The target is a Neisseria protein annotated as nuclear export factor GLE1, possibly just one domain of it.

Target sequence: MKIKVLFSALALSALMMDAQAHVTIRNYANGVDSIAGKSDHFRLNVPTNRGKAVTKVKMVVAEGVKLLFVHPMHGWTYTTEKNAEGNIVSITYTGRMEAGEFTAFPFIALNPKGDVSVKYKAYVTYEDGVVVPFDGSEEAKGYQPTIHLR

Starting binder, a 65-residue minibinder: MTEEEKRAYMERYFRAFAKFLAENGDLDLEDKRRVREHLIFEFAQDLPEYEPELRARAEELLAKQ

Predicted structure:
């Protein structure tokens, strides 16, 4: 009985972790791989958590990646930060996504050469001002949008 | 959406593509075409009836590069 309860609680925890879905980046085949040295089309997938609306989404471009194009999202405005070379290092969308909704932010990026993983970061701001990170930190529980190049 | 709002939405996509081309002139033609097709695909999910107009404009702009 205790073992069954532990397995049931672990299963519920896994389901709750899936229900508290993380920000992900996926290609259009819904995978996490891409081709080194080539451009590809991705979606930044942003769920809502905490029972509150999302008002801001920030994506930090992975080191070695060149962001080529972001889609103008209806209902959202965006700003960018650029490095000294003029390359976009982050994009911040401002808008509103109600609790329980999901938004995908399409973008196109040029991958660096090499069989490496490229690690983006994301930060989701809720209407109460709380920021939830997906940057690989302990606060993010190690979650970080990652694409594996081949 | 009103017709005015739909056209404004299409203009946002076209201007975003134009900006992309201006900022990435040295990108090879195949990659520029991939960006065009991805942009049109996403736009068409929202406004399929305006896809032919956006496509024609985007193709013309790329051909002038």
């Amino acid at each position: 009985m205790k073992i069954k309860v532990l397995f049931s609680a672990l299963a519920l925890s896994a389901l709750m972790m899936d229900a508290q879905a993380h920000v992900t980046i996926r290609n259009y085949a819904n995978g996490v791989d891409s081709i080194a040295g080539k451009s590809d089309h991705f979606r930044l997938n942003v769920p809502t958590n905490r029972g509150k609306a999302v008002t801001k989404v920030k994506m930090v471009v992975a080191e070695g990646v060149k962001l080529l194009f972001v889609h103008p999202m209806h209902g959202w405005t965006y700003t960018t930060e650029k490095n000294a070379e003029g390359n976009i290092v982050s994009i911040t969308y401002t808008g509103r996504m109600e609790a329980g909704e999901f938004t995908a932010f399409p973008f196109i990026a040029l991958n660096p050469k090499g069989d490496v993983s490229v690690k983006y970061k994301a930060y989701v701001t809720y209407e109460d001002g709380v920021v939830v990170p997906f940057d690989g930190s302990e606060e993010a529980k190690g979650y970080q949008p990652t694409i594996h190049l081949r | 959406m009103t017709e005015e709002e739909k056209r404004a939405y299409m203009e946002r996509y076209f201007r975003a593509f134009a900006k992309f081309l201006a900022e990435n002139g040295d990108l090879d033609l195949e990659d520029k075409r991939r960006v065009r097709e991805h942009l049109i695909f996403e736009f068409a999910q929202d406004l399929p009836e305006y896809e032919p107009e956006l496509r024609a404009r985007a193709e013309e702009l790329l051909a002038k590069q």

The site spans target strands and adjoining loops. Target Leu68, Phe69, Pro72, Pro106 and Ile108 offer nonpolar surface, while Tyr28, His41, Lys66, His71 and Lys82 offer polar groups. The binder meets them with two helices and the loop between.

Binding has not been measured; every structure and outcome here is a computed prediction. Each mutant edits the parent sequence, meaning the best binder so far, and replaces it only by improving on it.

## Mutant 1: L27D

Assuming the L27D mutant were built, would it be expected to beat the parent sequence at binding?

Result: Probably not; it is predicted to fall short. Binder Leu27, in the connecting loop, rests against target Leu68. Aspartate puts a charge beside that nonpolar side chain, a plausible cost, though the mutant's placement is uncertain.

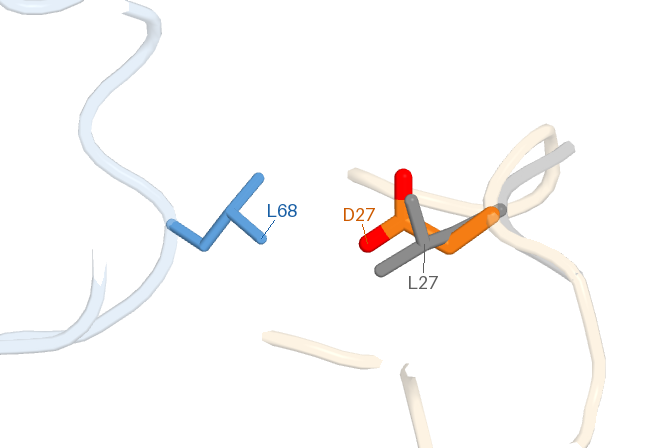
L27D near target Leu68, laid onto the parent's pose, with the old side chain gray, the new orange and the target blue. Only one of the repeated predictions is pictured each time, with dashes for its possible hydrogen bonds; the discussion ignores those that don't recur across predictions.

## Mutant 2: H38W

After H38W, is the binder predicted to bind more or less avidly?

Result: More avidly, by prediction, so H38W is carried forward. In binder helix 2, His38 hydrogen-bonds to target His41 and touches Ile108. Tryptophan gives up that bond but covers target Ser39, Asp40, His41 and Ile108, while binder Glu42 gains a bond to His41. The broader ring probably buries more strand surface.

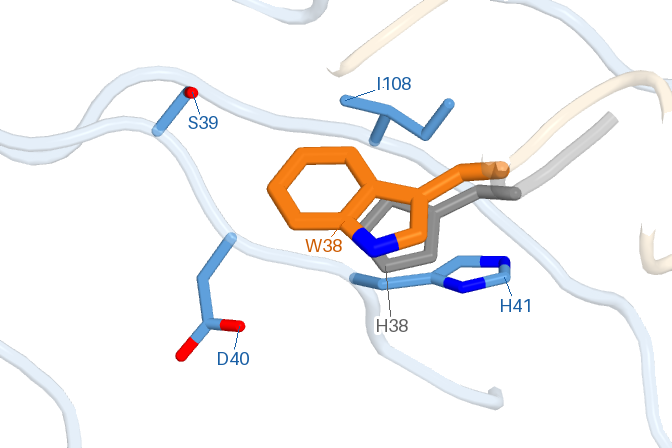
H38W with target Ser39, Asp40, His41 and Ile108.

## Mutant 3: Y13L and E42Y

How do Y13L and E42Y alter the way the binder recognises the target?

Result: Predicted recognition worsens. In binder helix 1, Leu13 keeps tyrosine's contact with target Pro72 and adds Phe69 and His71. In helix 2, Tyr42 reaches target Arg43 but lacks glutamate's hydrogen bonds to Tyr28 and His41. Those losses may outweigh the added packing, but neither edit can be blamed alone.

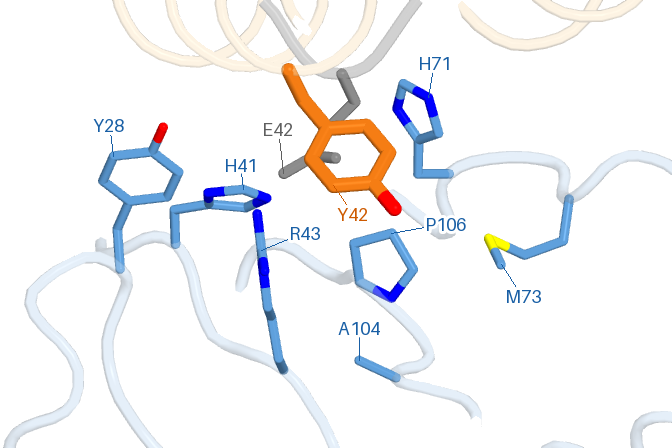
E42Y with target Tyr28, His41, Arg43, His71 and Pro106.

## Mutant 4: V35I

Would the V35I mutant be a stronger or a weaker candidate for binding?

Result: Neither; it is predicted to be equivalent, and valine stays. Binder Val35, in helix 2, touches target Phe69 and Ile108. Isoleucine keeps only Ile108, and binder Glu42 loses its bond to target His41. A similar branched, nonpolar side chain seems tolerable nonetheless.

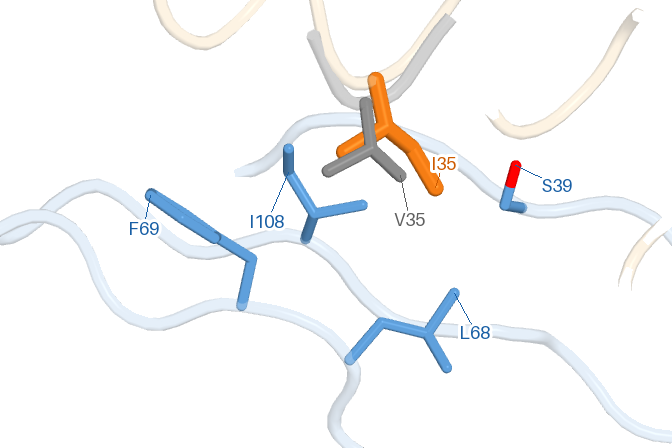
V35I with target Ser39, Leu68, Phe69 and Ile108.

## Mutant 5: W38L and E42F

How does the mutant with W38L and E42F stack up against the parent sequence on binding?

Result: Far behind it, in the prediction. The edits remove binder Trp38's broad ring and Glu42's hydrogen bonds to target Tyr28 and His41. Losing both may loosen helix 2's hold, but neither replacement can be placed reliably.

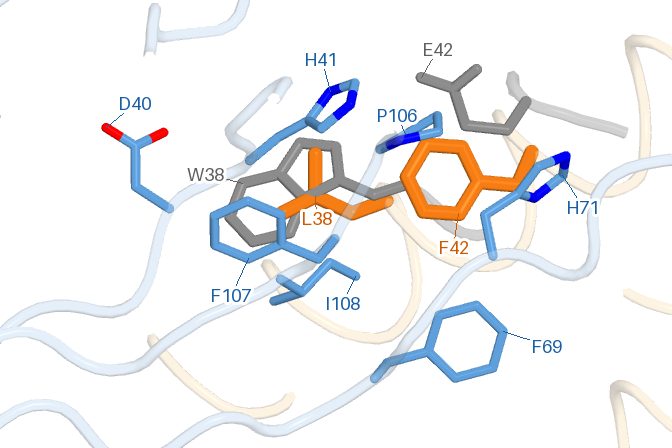
W38L and E42F with target Asp40, His41, Phe69, His71 and Ile108.

## Mutant 6: N24E and E42L

If built, would the mutant with N24E and E42L be expected to outdo the parent sequence?

Result: Probably not; predicted binding falls far short. The binder loses loop residue Asn24, which hydrogen-bonds to target Lys66, and Glu42, whose bonds leucine cannot make. The new pose is too uncertain to show whether Glu24 pairs with the lysine, and the two effects cannot be separated.

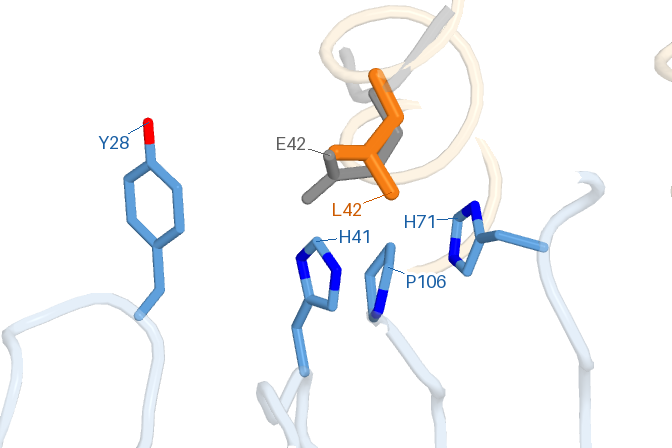
E42L with target Tyr28, His41, His71 and Pro106.

## Mutant 7: D26Y

After D26Y, is modelled binding more or less avid?

Result: Less avid, the prediction suggests. This binder loop position only grazes target Lys66, whether as aspartate or tyrosine. Removing a negative charge near lysine might matter, but the contacts do not explain the decline.

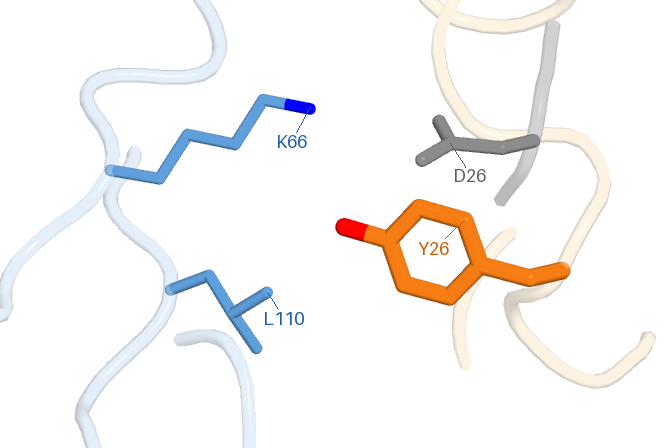
D26Y with target Lys66 and Leu110.

## Mutant 8: L27F

How does L27F alter recognition of the target?

Result: Computed recognition worsens. Phenylalanine keeps the loop's contact with target Leu68 and adds Leu110, while binder Tyr13 gains target Phe69. More contact is not necessarily a better fit: since aspartate also falls short, this position may favor both leucine's shape and its nonpolar character.

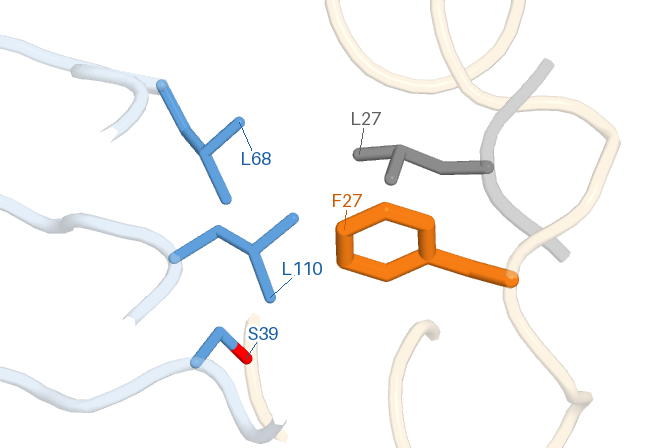
L27F with target Ser39, Leu68 and Leu110.

## Mutant 9: V35M

Would V35M make a stronger or a weaker candidate?

Result: Weaker, by prediction. Methionine touches target Phe69 and Ile108 as valine does, but binder Leu27 comes away from target Leu68. Given that isoleucine is tolerated, the longer, unbranched chain may disturb nearby packing.

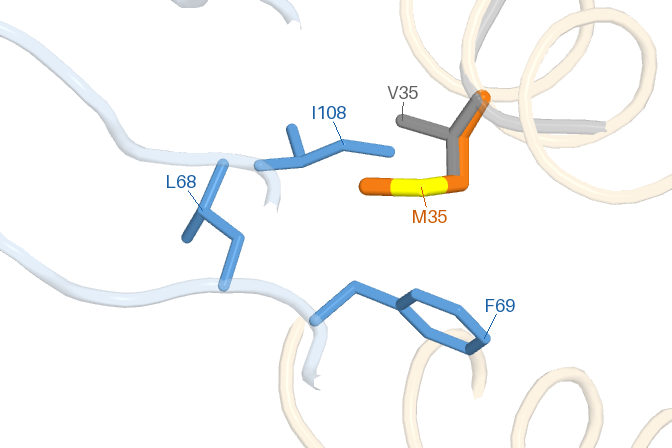
V35M with target Leu68, Phe69 and Ile108, the old binder laid onto the new pose.

## Mutant 10: L39A

How does the L39A mutant compare with the parent sequence on binding?

Result: It is predicted to be far ahead, and L39A is carried forward. Alanine in helix 2 still touches target Phe69, as leucine does. Binder Tyr13 now reaches target Phe69 and His71, although binder Glu42 loses its bond to target His41. Trimming the side chain plausibly lets both helices settle around Phe69.

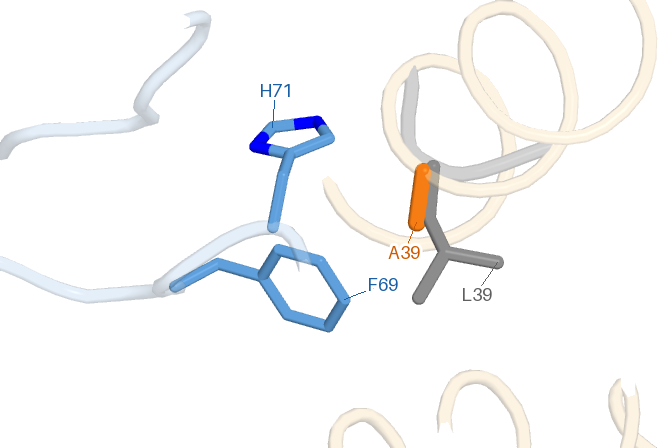
L39A with target Phe69 and His71.

## Mutant 11: R12T and A16Y

Assuming it were built, would the mutant with R12T and A16Y beat the parent sequence?

Result: Probably not; its computed binding falls short. In binder helix 1, Thr12 keeps arginine's contact with target Pro72. Binder Tyr16 keeps alanine's contacts with target Phe69 and Pro72 and hydrogen-bonds to Tyr78, while binder Tyr13 gains a bond to target His71. These gains leave the decline unexplained, and either edit could be responsible.

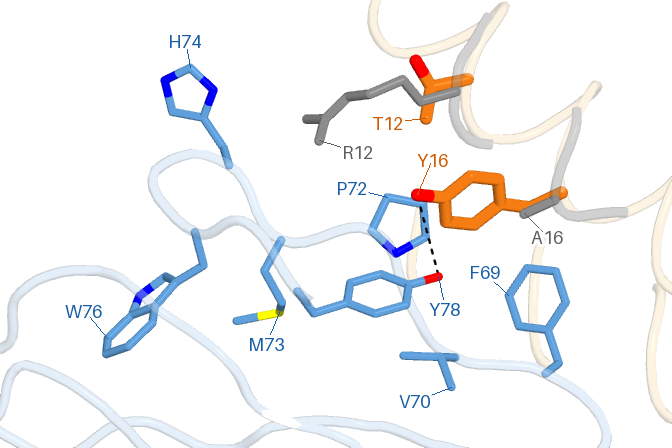
R12T and A16Y with target Phe69, Pro72, Met73 and Tyr78.

## Mutant 12: M1F

After M1F, is the binder expected to hold the target more or less avidly?

Result: Less avidly, as modelled. Methionine and phenylalanine at the binder's N-terminus both lie against target His74, so the contacts offer no clear reason.

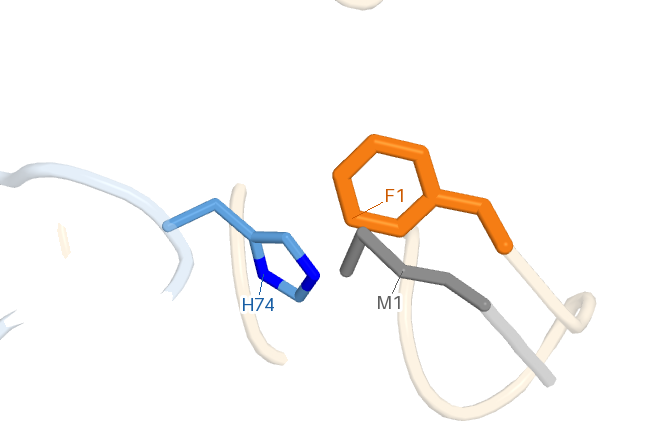
M1F with target His74.

## Mutant 13: W38L

How does W38L alone affect recognition of the target?

Result: Predicted recognition worsens. Leucine retains target His41 and Ile108 but no longer reaches Ser39 and Asp40. Histidine misses the same pair, which supports the inference that tryptophan's breadth is what helps.

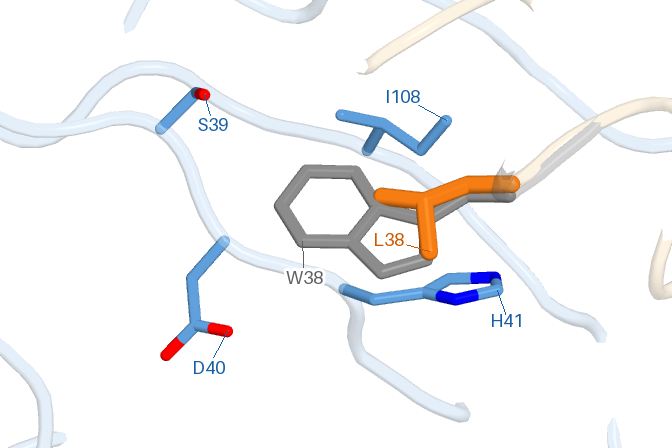
W38L with target Ser39, Asp40, His41 and Ile108.

## Mutant 14: E42D and D46E

Would E42D with D46E make a stronger or a weaker candidate?

Result: Stronger, by prediction, and both edits are carried forward. The shorter binder Asp42 hydrogen-bonds to target His41 as well as Tyr28, giving up packing against Tyr28 and His71. One helical turn along, binder Glu46 bonds to target His71, where Asp46 has no lasting contact; binder Tyr13 also bonds to His71. The charges are unchanged, so better-matched reach may explain the pair's gain.

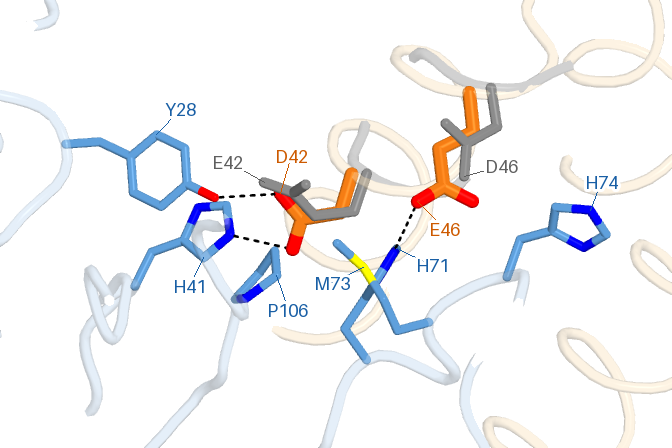
E42D and D46E with target Tyr28, His41, His71 and Pro106.

## Mutant 15: F20I

How does the F20I mutant stack up against the parent sequence?

Result: Far behind it on predicted binding. Binder Phe20, in helix 1, leans on target Leu68. Isoleucine touches both Leu68 and Phe69, and binder Arg34 gains a bond to target Ser39, so the contacts do not account for the drop. The ring may support the binder's own fold.

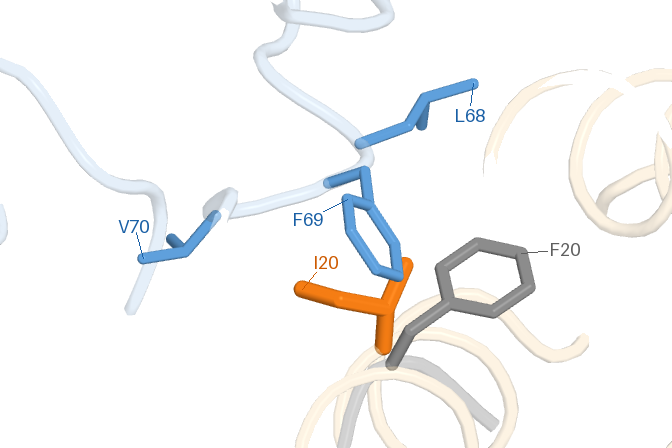
F20I with target Leu68, Phe69 and Val70.

## Mutant 16: R12I and D42F

If built, would the mutant with R12I and D42F be expected to bind better than the parent sequence?

Result: Probably not; they are predicted to be about even, and neither edit is kept. Binder Ile12 retains target Pro72 but loses arginine's bonds to the Met73 and Trp76 backbone. Binder Phe42 trades hydrogen bonds for packing across target Tyr28, His41, Phe69, His71, Pro106, Phe107 and Ile108. That coverage may offset the lost bonds.

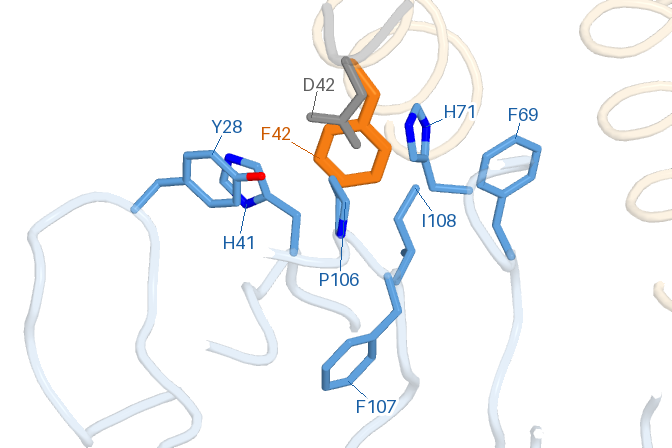
D42F with target Tyr28, His41, Phe69, His71 and Pro106.

## Mutant 17: Y9H and F41N

After Y9H and F41N, is modelled binding more or less avid?

Result: Apparently neither; predicted binding is about unchanged, and the parent sequence stays. In binder helix 1, His9 keeps target His74 but loses tyrosine's packing and backbone bond at Pro72. In helix 2, Asn41 loses phenylalanine's contact with target Tyr28. These contacts seem dispensable, at least in this combination.

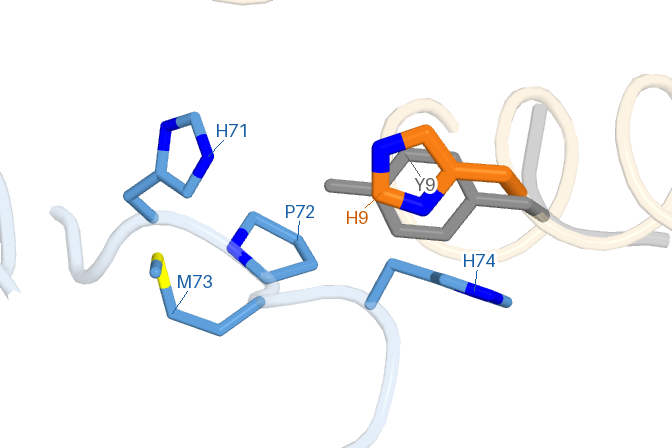
Y9H with target His71, Pro72, Met73 and His74.

## What this target wants

The best design carries H38W, L39A, E42D and D46E. It is predicted to bind far better than the starting binder, with a confidently modelled interface.

Final sequence: MTEEEKRAYMERYFRAFAKFLAENGDLDLEDKRRVREWAIFDFAQELPEYEPELRARAEELLAKQ

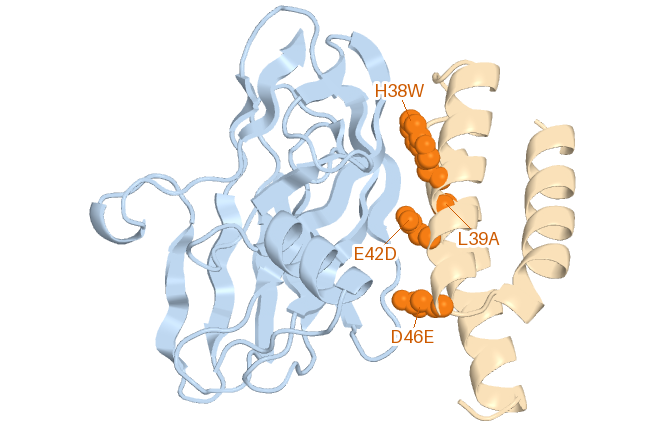
The final complex, target pale blue and binder pale orange, with side chains that differ from the start as orange spheres.

On binder helix 2, the predictions favor a broad tryptophan at 38 over target Ser39, Asp40, His41 and Ile108, next to a small alanine at 39 against Phe69. Position 35 suits valine or isoleucine. Binder Asp42 and Glu46 are favored as a pair, bonding to target Tyr28, His41 and His71. An acid at 42 is not essential: three double mutants lacking it fall behind, but phenylalanine holds level alongside R12I once Ala39 and Glu46 are present.

Elsewhere, the predictions favor keeping binder Phe20 and Leu27 against target Leu68, along with binder Met1 and Asp26 for less evident reasons. Binder Tyr13 and Ala16 cover target Phe69 and Pro72, though neither is tested alone.

The predictions argue against leucine at 38 or 39, methionine at 35, aspartate or phenylalanine at 27, and especially isoleucine at 20. They also caution against adding contacts for their own sake, since several mutants touch more of the target yet fare worse.